Client: The target is the ribonuclease VapC: MIAVADTSGILTLFNRSDPDHHAARKAADQCGFLVATPLALTEVHQVATVRAGRAAADGILRSLVARVRQMRLVLAPPTPDLLDVALTVRDRYGTLDLDLVEAVNVALAAEYDTDAVLTRDRRDFRAMRPVGGRYPCFRILPDDL

The starting minibinder is: MKKLEELNLTDPKDRKQYLRLRKEQDKVRAEKKKIREANGIPSEYFSKEELEKLDKIGIDVPD

Structure prediction before any mutation:
Amino acid sequence: MIAVADTSGILTLFNRSDPDHHAARKAADQCGFLVATPLALTEVHQVATVRAGRAAADGILRSLVARVRQMRLVLAPPTPDLLDVALTVRDRYGTLDLDLVEAVNVALAAEYDTDAVLTRDRRDFRAMRPVGGRYPCFRILPDDL
Amino acid sequence: MKKLEELNLTDPKDRKQYLRLRKEQDKVRAEKKKIREANGIPSEYFSKEELEKLDKIGIDVPD
């Protein structure tokens, strides 16, 4: 399967202290590849810097670059068409007050024809439905593996 | 037929081909890992010192 990885899901892949760390790694290993927006990498680096320092944040980013070279991660550009879908998602779920990156990740799931999201944000992804009507609900990894 | 490394994963047709060929890619990676570890090299992308520094601060880097 292909899965979209959001900021919290990516961080869990690297943080040994996270209770879900090993389950997230197992779920990611069962994907053919993960797809992420470059917008999420900015958030990953910022959060890792605050929590664990610059060396940790730079190490995580370097590991993500290596996974792109291994073809286990795709960095999907935020095209105008993708951003239009993300804005529609933000409008549809106005009460959730989605940030831009979360809405882009919903749009990416539709673009890559998947219901699977690697995330720690269970509340928002349980409340939303995949775009396009092909999938009735999101498959939230690692929980739904 | 394209080789695995020639595939563009932003293209839907290439994604289907990649997923079919992924088992062969996993074999190649496993063999490269065995050779690398036999030569005392812990990572393709990180030195031993870098891995130790990251491990001390709780960052677990995938292979």

How does it sit?

Consultant: Its first helix lies against target Ile2, Phe33 and Met71. Its second helix and tail run past target Ala56, Arg62, Arg16 and Phe14. All structures and effects here are model predictions, untested by experiment.

Client: Binder Phe46 touches target Arg62 and Ser63, while binder Asp60 bonds with target Phe14, His21 and Arg25. Tell me what F46Y with D60T does to affinity.

Consultant: Leaves it about unchanged in the prediction, so the start remains the current lead. Tyr46 hydrogen-bonds to target Ser63. Thr60 loses the Arg25 salt bridge but keeps both backbone bonds, which may matter more.

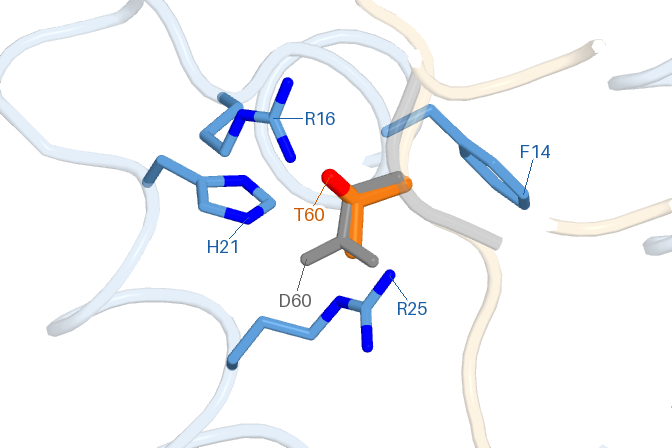
D60T beside target Phe14, Arg16, His21 and Arg25, with the old side chain gray, the new orange and the target blue. Throughout, dashed lines are the polar contacts of just the one model drawn; the text follows the consensus of the predictions, so the two can differ.

Client: Binder Glu50 and Asp55 form salt bridges with target Arg62 and Arg16. Is the binder worse after E50L and D55H?

Consultant: Yes, it is predicted to bind worse, with no reliable pose. Removing the acidic partners of two arginines is a plausible cause.

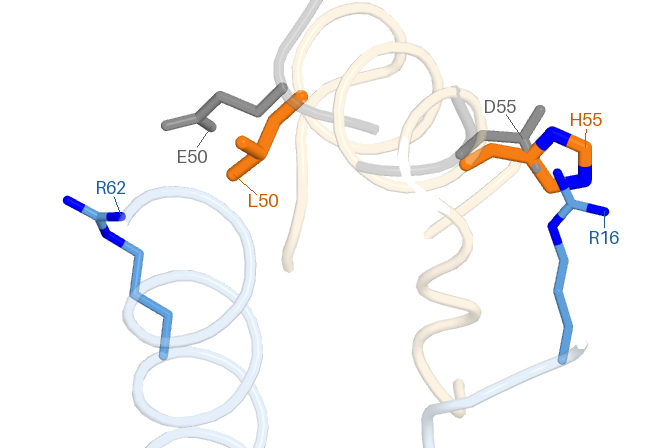
E50L and D55H with target Arg16 and Arg62.

Client: Binder Leu7 grazes target Met71, and binder Leu54 rests on target Gly59. Do L7G and L54I undermine the current lead?

Consultant: Yes, predicted binding falls, and the placement is uncertain. Glycine may loosen the loop, or branched isoleucine may suit the helix less.

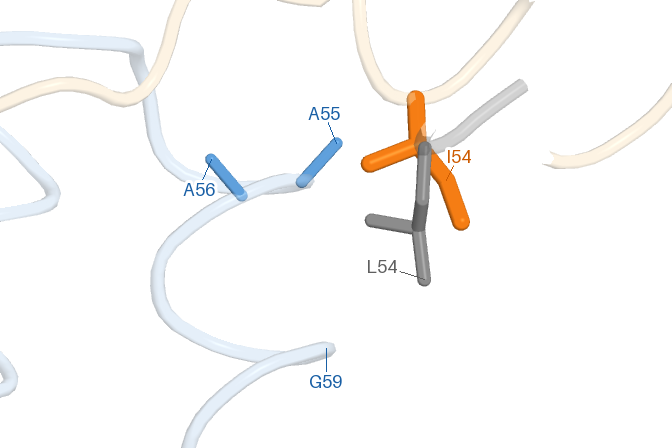
L54I overlaid on the earlier pose, near target Ala55, Ala56 and Gly59.

Client: Binder Leu4 brushes target Met71, while binder Tyr18 and Arg22 hydrogen-bond to the target backbone around Gly32. What do L4T, Y18N and R22N do to affinity?

Consultant: They lower it in the model. No dependable pose emerges, but asparagine may be too short to reach that backbone.

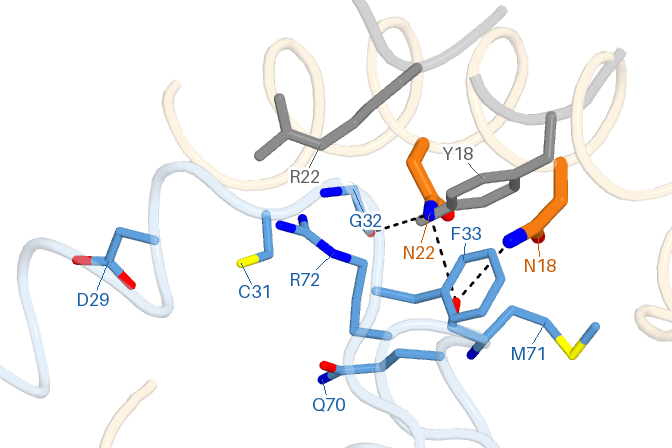
Y18N and R22N with target Asp29, Cys31, Gly32, Phe33 and Met71.

Client: Binder Arg15 lies against target Ile2, Phe33 and Tyr112, and binder Gly58 pairs backbones with target Arg16. Is binding worse after R15K and G58Q?

Consultant: Yes, it is expected to be worse, and the new contacts are unresolved. Lysine lacks arginine's flat packing group, and glutamine may restrict the loop.

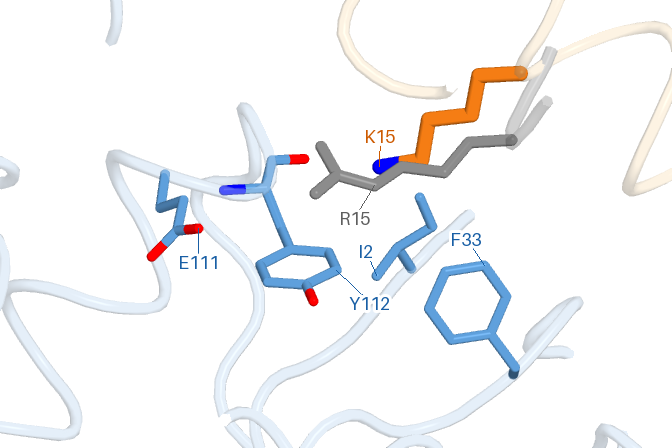
R15K on the earlier pose, with target Ile2, Phe33, Glu111 and Tyr112.

Client: Binder Leu9 and Arg15 both touch target Phe33, and binder Asp55 pairs with target Arg16. Do L9F, R15F and D55E undermine that fit?

Consultant: Yes, predicted binding drops sharply, leaving no trustworthy pose. Two new rings might crowd that patch, and the longer acid might misalign the salt bridge.

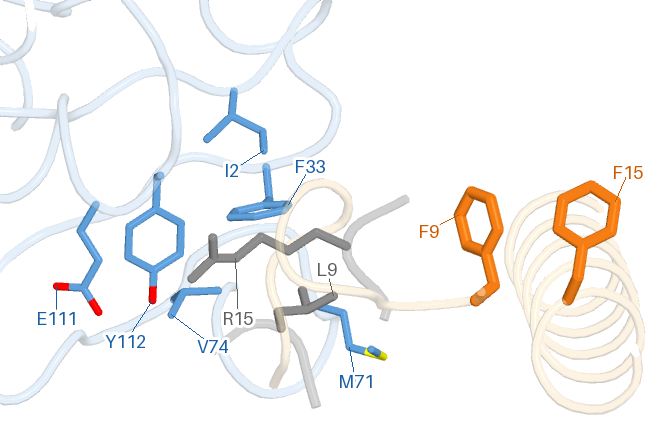
L9F and R15F on the earlier pose, around target Phe33, Val74 and Tyr112.

Client: Binder Arg29 meets target Gln70 near target Arg72, and binder Val61 skims target Phe14. Tell me what R29L with V61D does to affinity.

Consultant: Lowers the predicted affinity, without a settled pose. Any relief from charge repulsion may be outweighed by placing an acid near an aromatic surface.

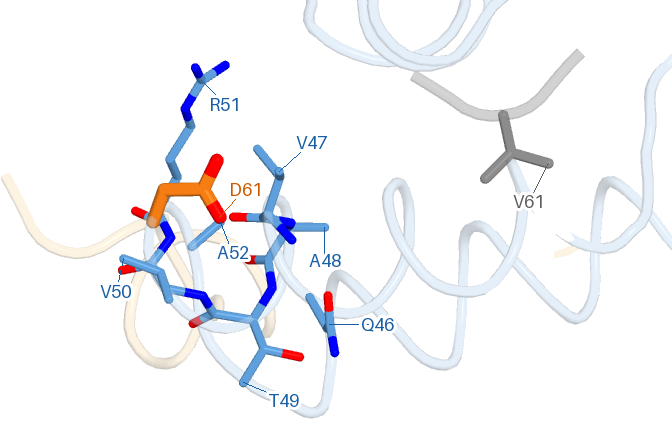
V61D overlaid on the earlier pose, with target Gln46 through Ala52.

Client: Binder Leu7 only brushes target Met71, whereas binder Phe46 leans on target Arg62 and Ser63. Is the variant with L7I and F46N a worse binder?

Consultant: Yes, according to the prediction. Its position is unclear, but small, polar asparagine probably cannot replace the ring's packing.

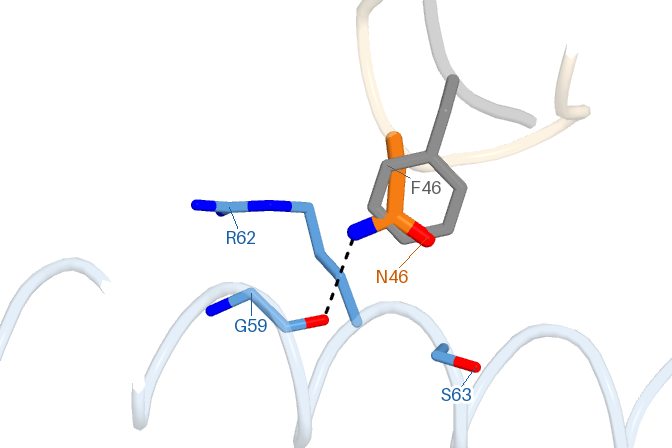
F46N with target Gly59, Arg62 and Ser63.

Client: Binder Arg29 touches target Gln70, binder Glu50 pairs with target Arg62, and binder Pro62 meets target Phe14 and Arg25. Do R29P, E50N and P62V undermine the current lead?

Consultant: Yes, modelled binding weakens and no pose is convincing. Proline may disrupt the first helix, and asparagine cannot form the salt bridge.

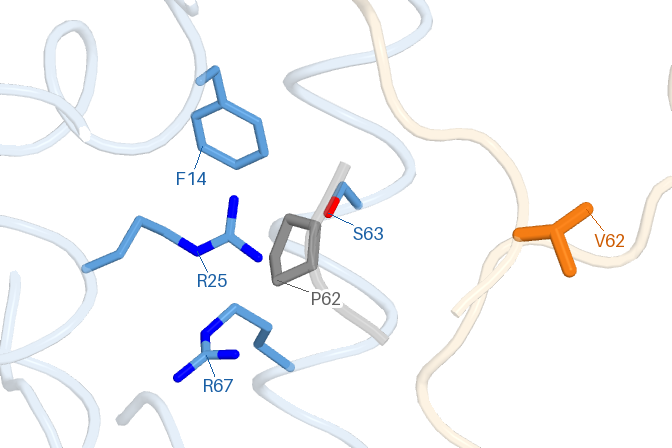
P62V on the earlier pose, beside target Phe14, Arg25, Ser63 and Arg67.

Client: Binder Glu5 grazes target Met71, binder Ile57 touches target Ala56, and binder Pro62 meets target Phe14 and Arg25. What do E5M, I57M and P62F do to affinity?

Consultant: They raise it greatly in the prediction, making this variant the current lead. Phe62 nestles among target Leu13, Phe14, Arg25 and Arg67, and its backbone bonds to target Ser63. Met57 still touches Ala56, while Met5 has no lasting contact. The ring probably helps by covering hydrophobic residues and arginine stems, though no variant isolates it.

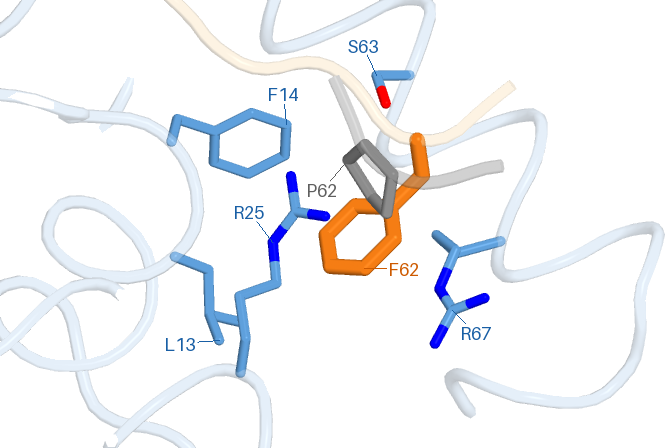
P62F with target Leu13, Phe14, Arg25, Ser63 and Arg67.

Client: Binder Lys23 has no steady partner, and binder Asp63 just reaches target Gln70. Is binding worse after K23A and D63Y?

Consultant: No, it is predicted to be better, and both mutations join the current lead. Ala23 and Tyr63 add no contacts, although binder Tyr45 now touches target Arg69. The contacts do not clearly explain the gain.

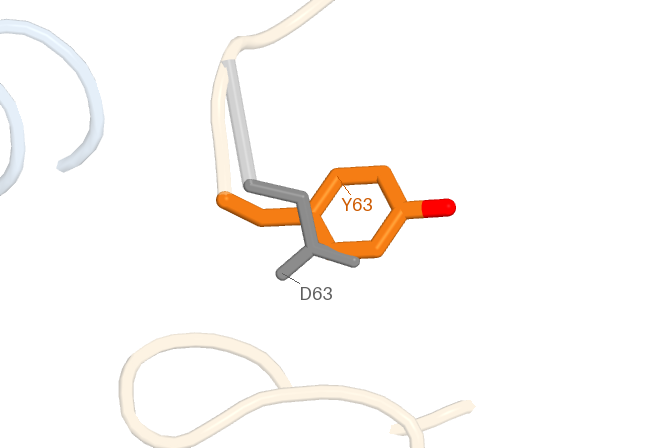
D63Y, with no target residue near enough to draw.

Client: Binder Gln25 touches target Met71, binder Tyr45 covers target Ala66 and Arg69, and binder Asp60 bonds with target His21 and Arg25. Do Q25A, Y45F and D60Y undermine the current lead?

Consultant: Yes, computed binding falls steeply, with no reliable placement. Losing an amide, a hydroxyl and a charge may all contribute.

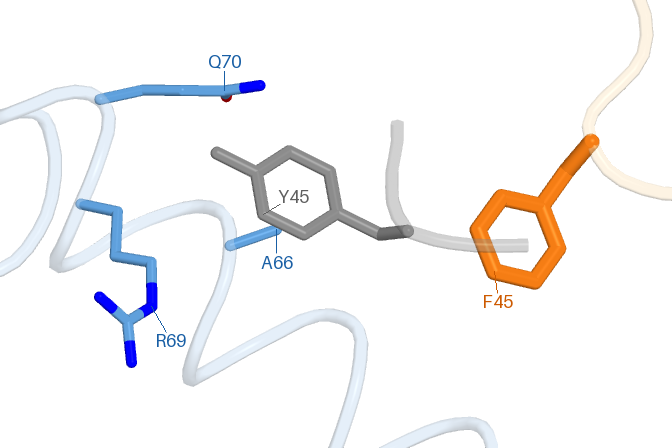
Y45F on the earlier pose, near target Ala66, Arg69 and Gln70.

Client: Binder Arg22 bonds to the backbone of target Gly32 and Met71, and binder Arg29 to that of target Gln70. Both sit near target Arg72. Tell me what R22V with R29S does to affinity.

Consultant: Lowers it greatly in the model. Val22 still touches Met71, but Ser29 hardly reaches Gln70. The lost hydrogen bonds apparently matter more than easing repulsion from Arg72.

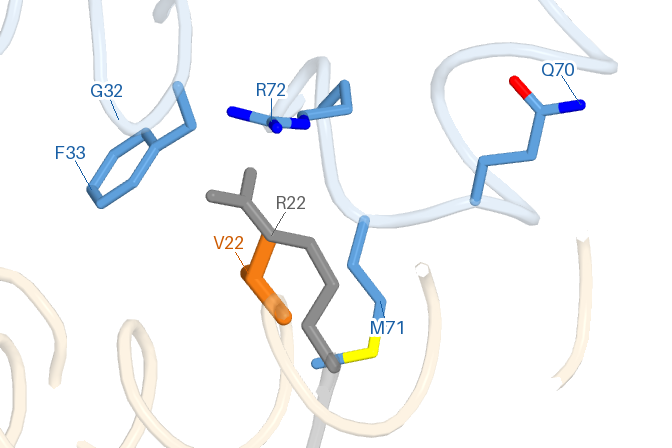
R22V with target Gly32, Gln70, Met71 and Arg72.

Client: Binder Arg22 makes those bonds, binder Ile59 touches target Ala56 and Ile60, and binder Phe62 covers the patch around target Leu13. Is the binder worse after R22V, I59W and F62Q?

Consultant: Yes, far worse by prediction. Trp59 additionally reaches target Leu11, Phe14, Asn15 and Ala52, but Val22 loses the hydrogen bonds and Gln62 makes only a backbone bond to target Arg25. The added packing seemingly cannot repay those losses.

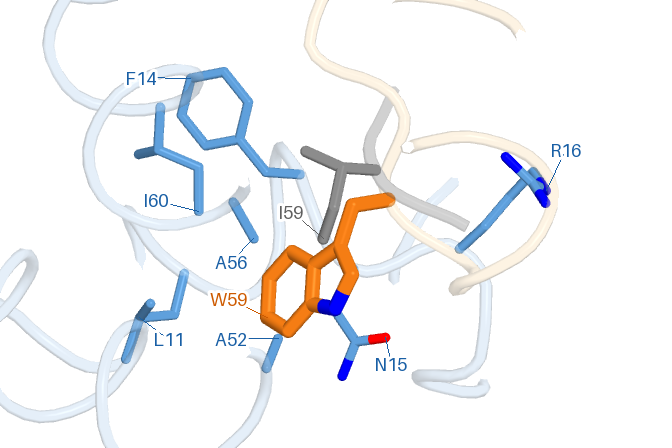
I59W among target Leu11, Phe14, Asn15, Ala52, Ala56 and Ile60.

Client: Binder Tyr18 lies on target Phe33, Met71 and Val74, binder Leu54 on target Gly59, and binder Phe62 on its patch. Do Y18V, L54V and F62G undermine that arrangement?

Consultant: Yes, predicted binding is much weaker, and the pose changes. Val18 now meets target Pro136 and Cys137, Val54 meets target Phe14, and Gly62 bonds to target Asn15 and Ser17. Removing both rings may free the binder to shift.

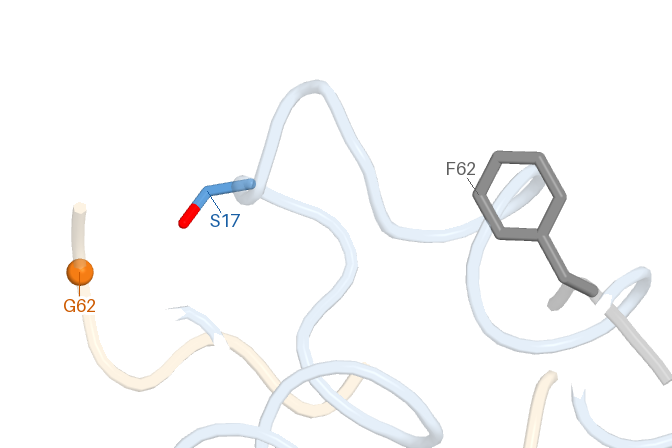
F62G near target Ser17, with the old binder laid onto the new pose.

Client: Binder Asp60 forms a salt bridge with target Arg25, which binder Phe62 also touches. What do D60Y and F62G do to affinity?

Consultant: They lower the expected affinity. Tyr60 lies against target Phe14, Arg16 and His21 and hydrogen-bonds to Arg25, but Gly62 holds nothing steadily. A ring at binder position 60 seems no substitute for one at 62.

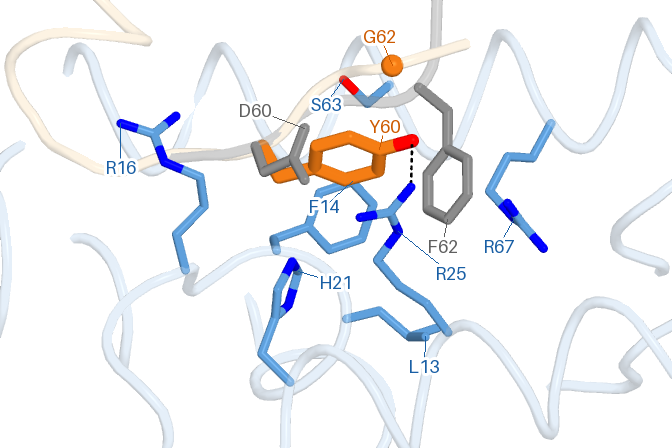
D60Y and F62G with target Leu13, Phe14, Arg16, His21 and Arg25.

Client: Binder Asp60, Val61 and Phe62 all contact target Phe14. Is binding worse after D60W, V61N and F62L?

Consultant: Yes, it is predicted to be far worse, with no credible pose. Tryptophan may crowd the tail, while asparagine and leucine may pack less well.

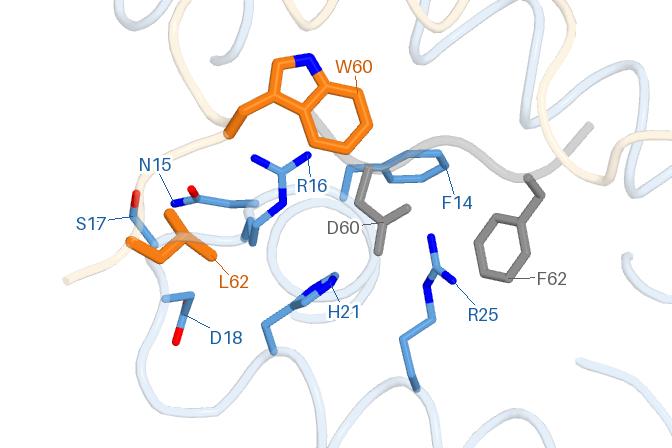
D60W and F62L on the earlier pose, near target Phe14, Arg16, His21 and Arg25.

Client: Which design comes out best?

Consultant: The one carrying E5M, K23A, I57M, P62F and D63Y, predicted to bind far better than the start: MKKLMELNLTDPKDRKQYLRLRAEQDKVRAEKKKIREANGIPSEYFSKEELEKLDKMGIDVFY

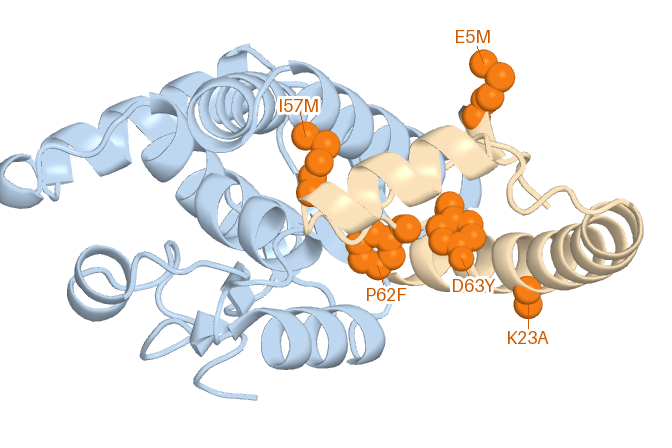
The final complex, with the target pale blue, the binder pale orange and the changed side chains as orange spheres.

Client: What does this target want from a binder?

Consultant: Mutations come in groups here, so individual roles are inferred. The predictions favor phenylalanine at binder position 62, against target Leu13, Phe14, Arg25 and Arg67. Around target Phe33, they favor packing by binder Leu9, Arg15 and Tyr18, with long hydrogen-bond donors at binder positions 22 and 29 reaching the target backbone.

They also favor a ring at binder position 46 and acids at 50 and 55, facing target Arg62 and Arg16. Binder position 60 seems to suit a small polar residue that keeps its backbone bonds. Avoid bulky rings there, shortening the first helix's arginines merely to relieve repulsion, and trading binder Phe62 for contacts elsewhere.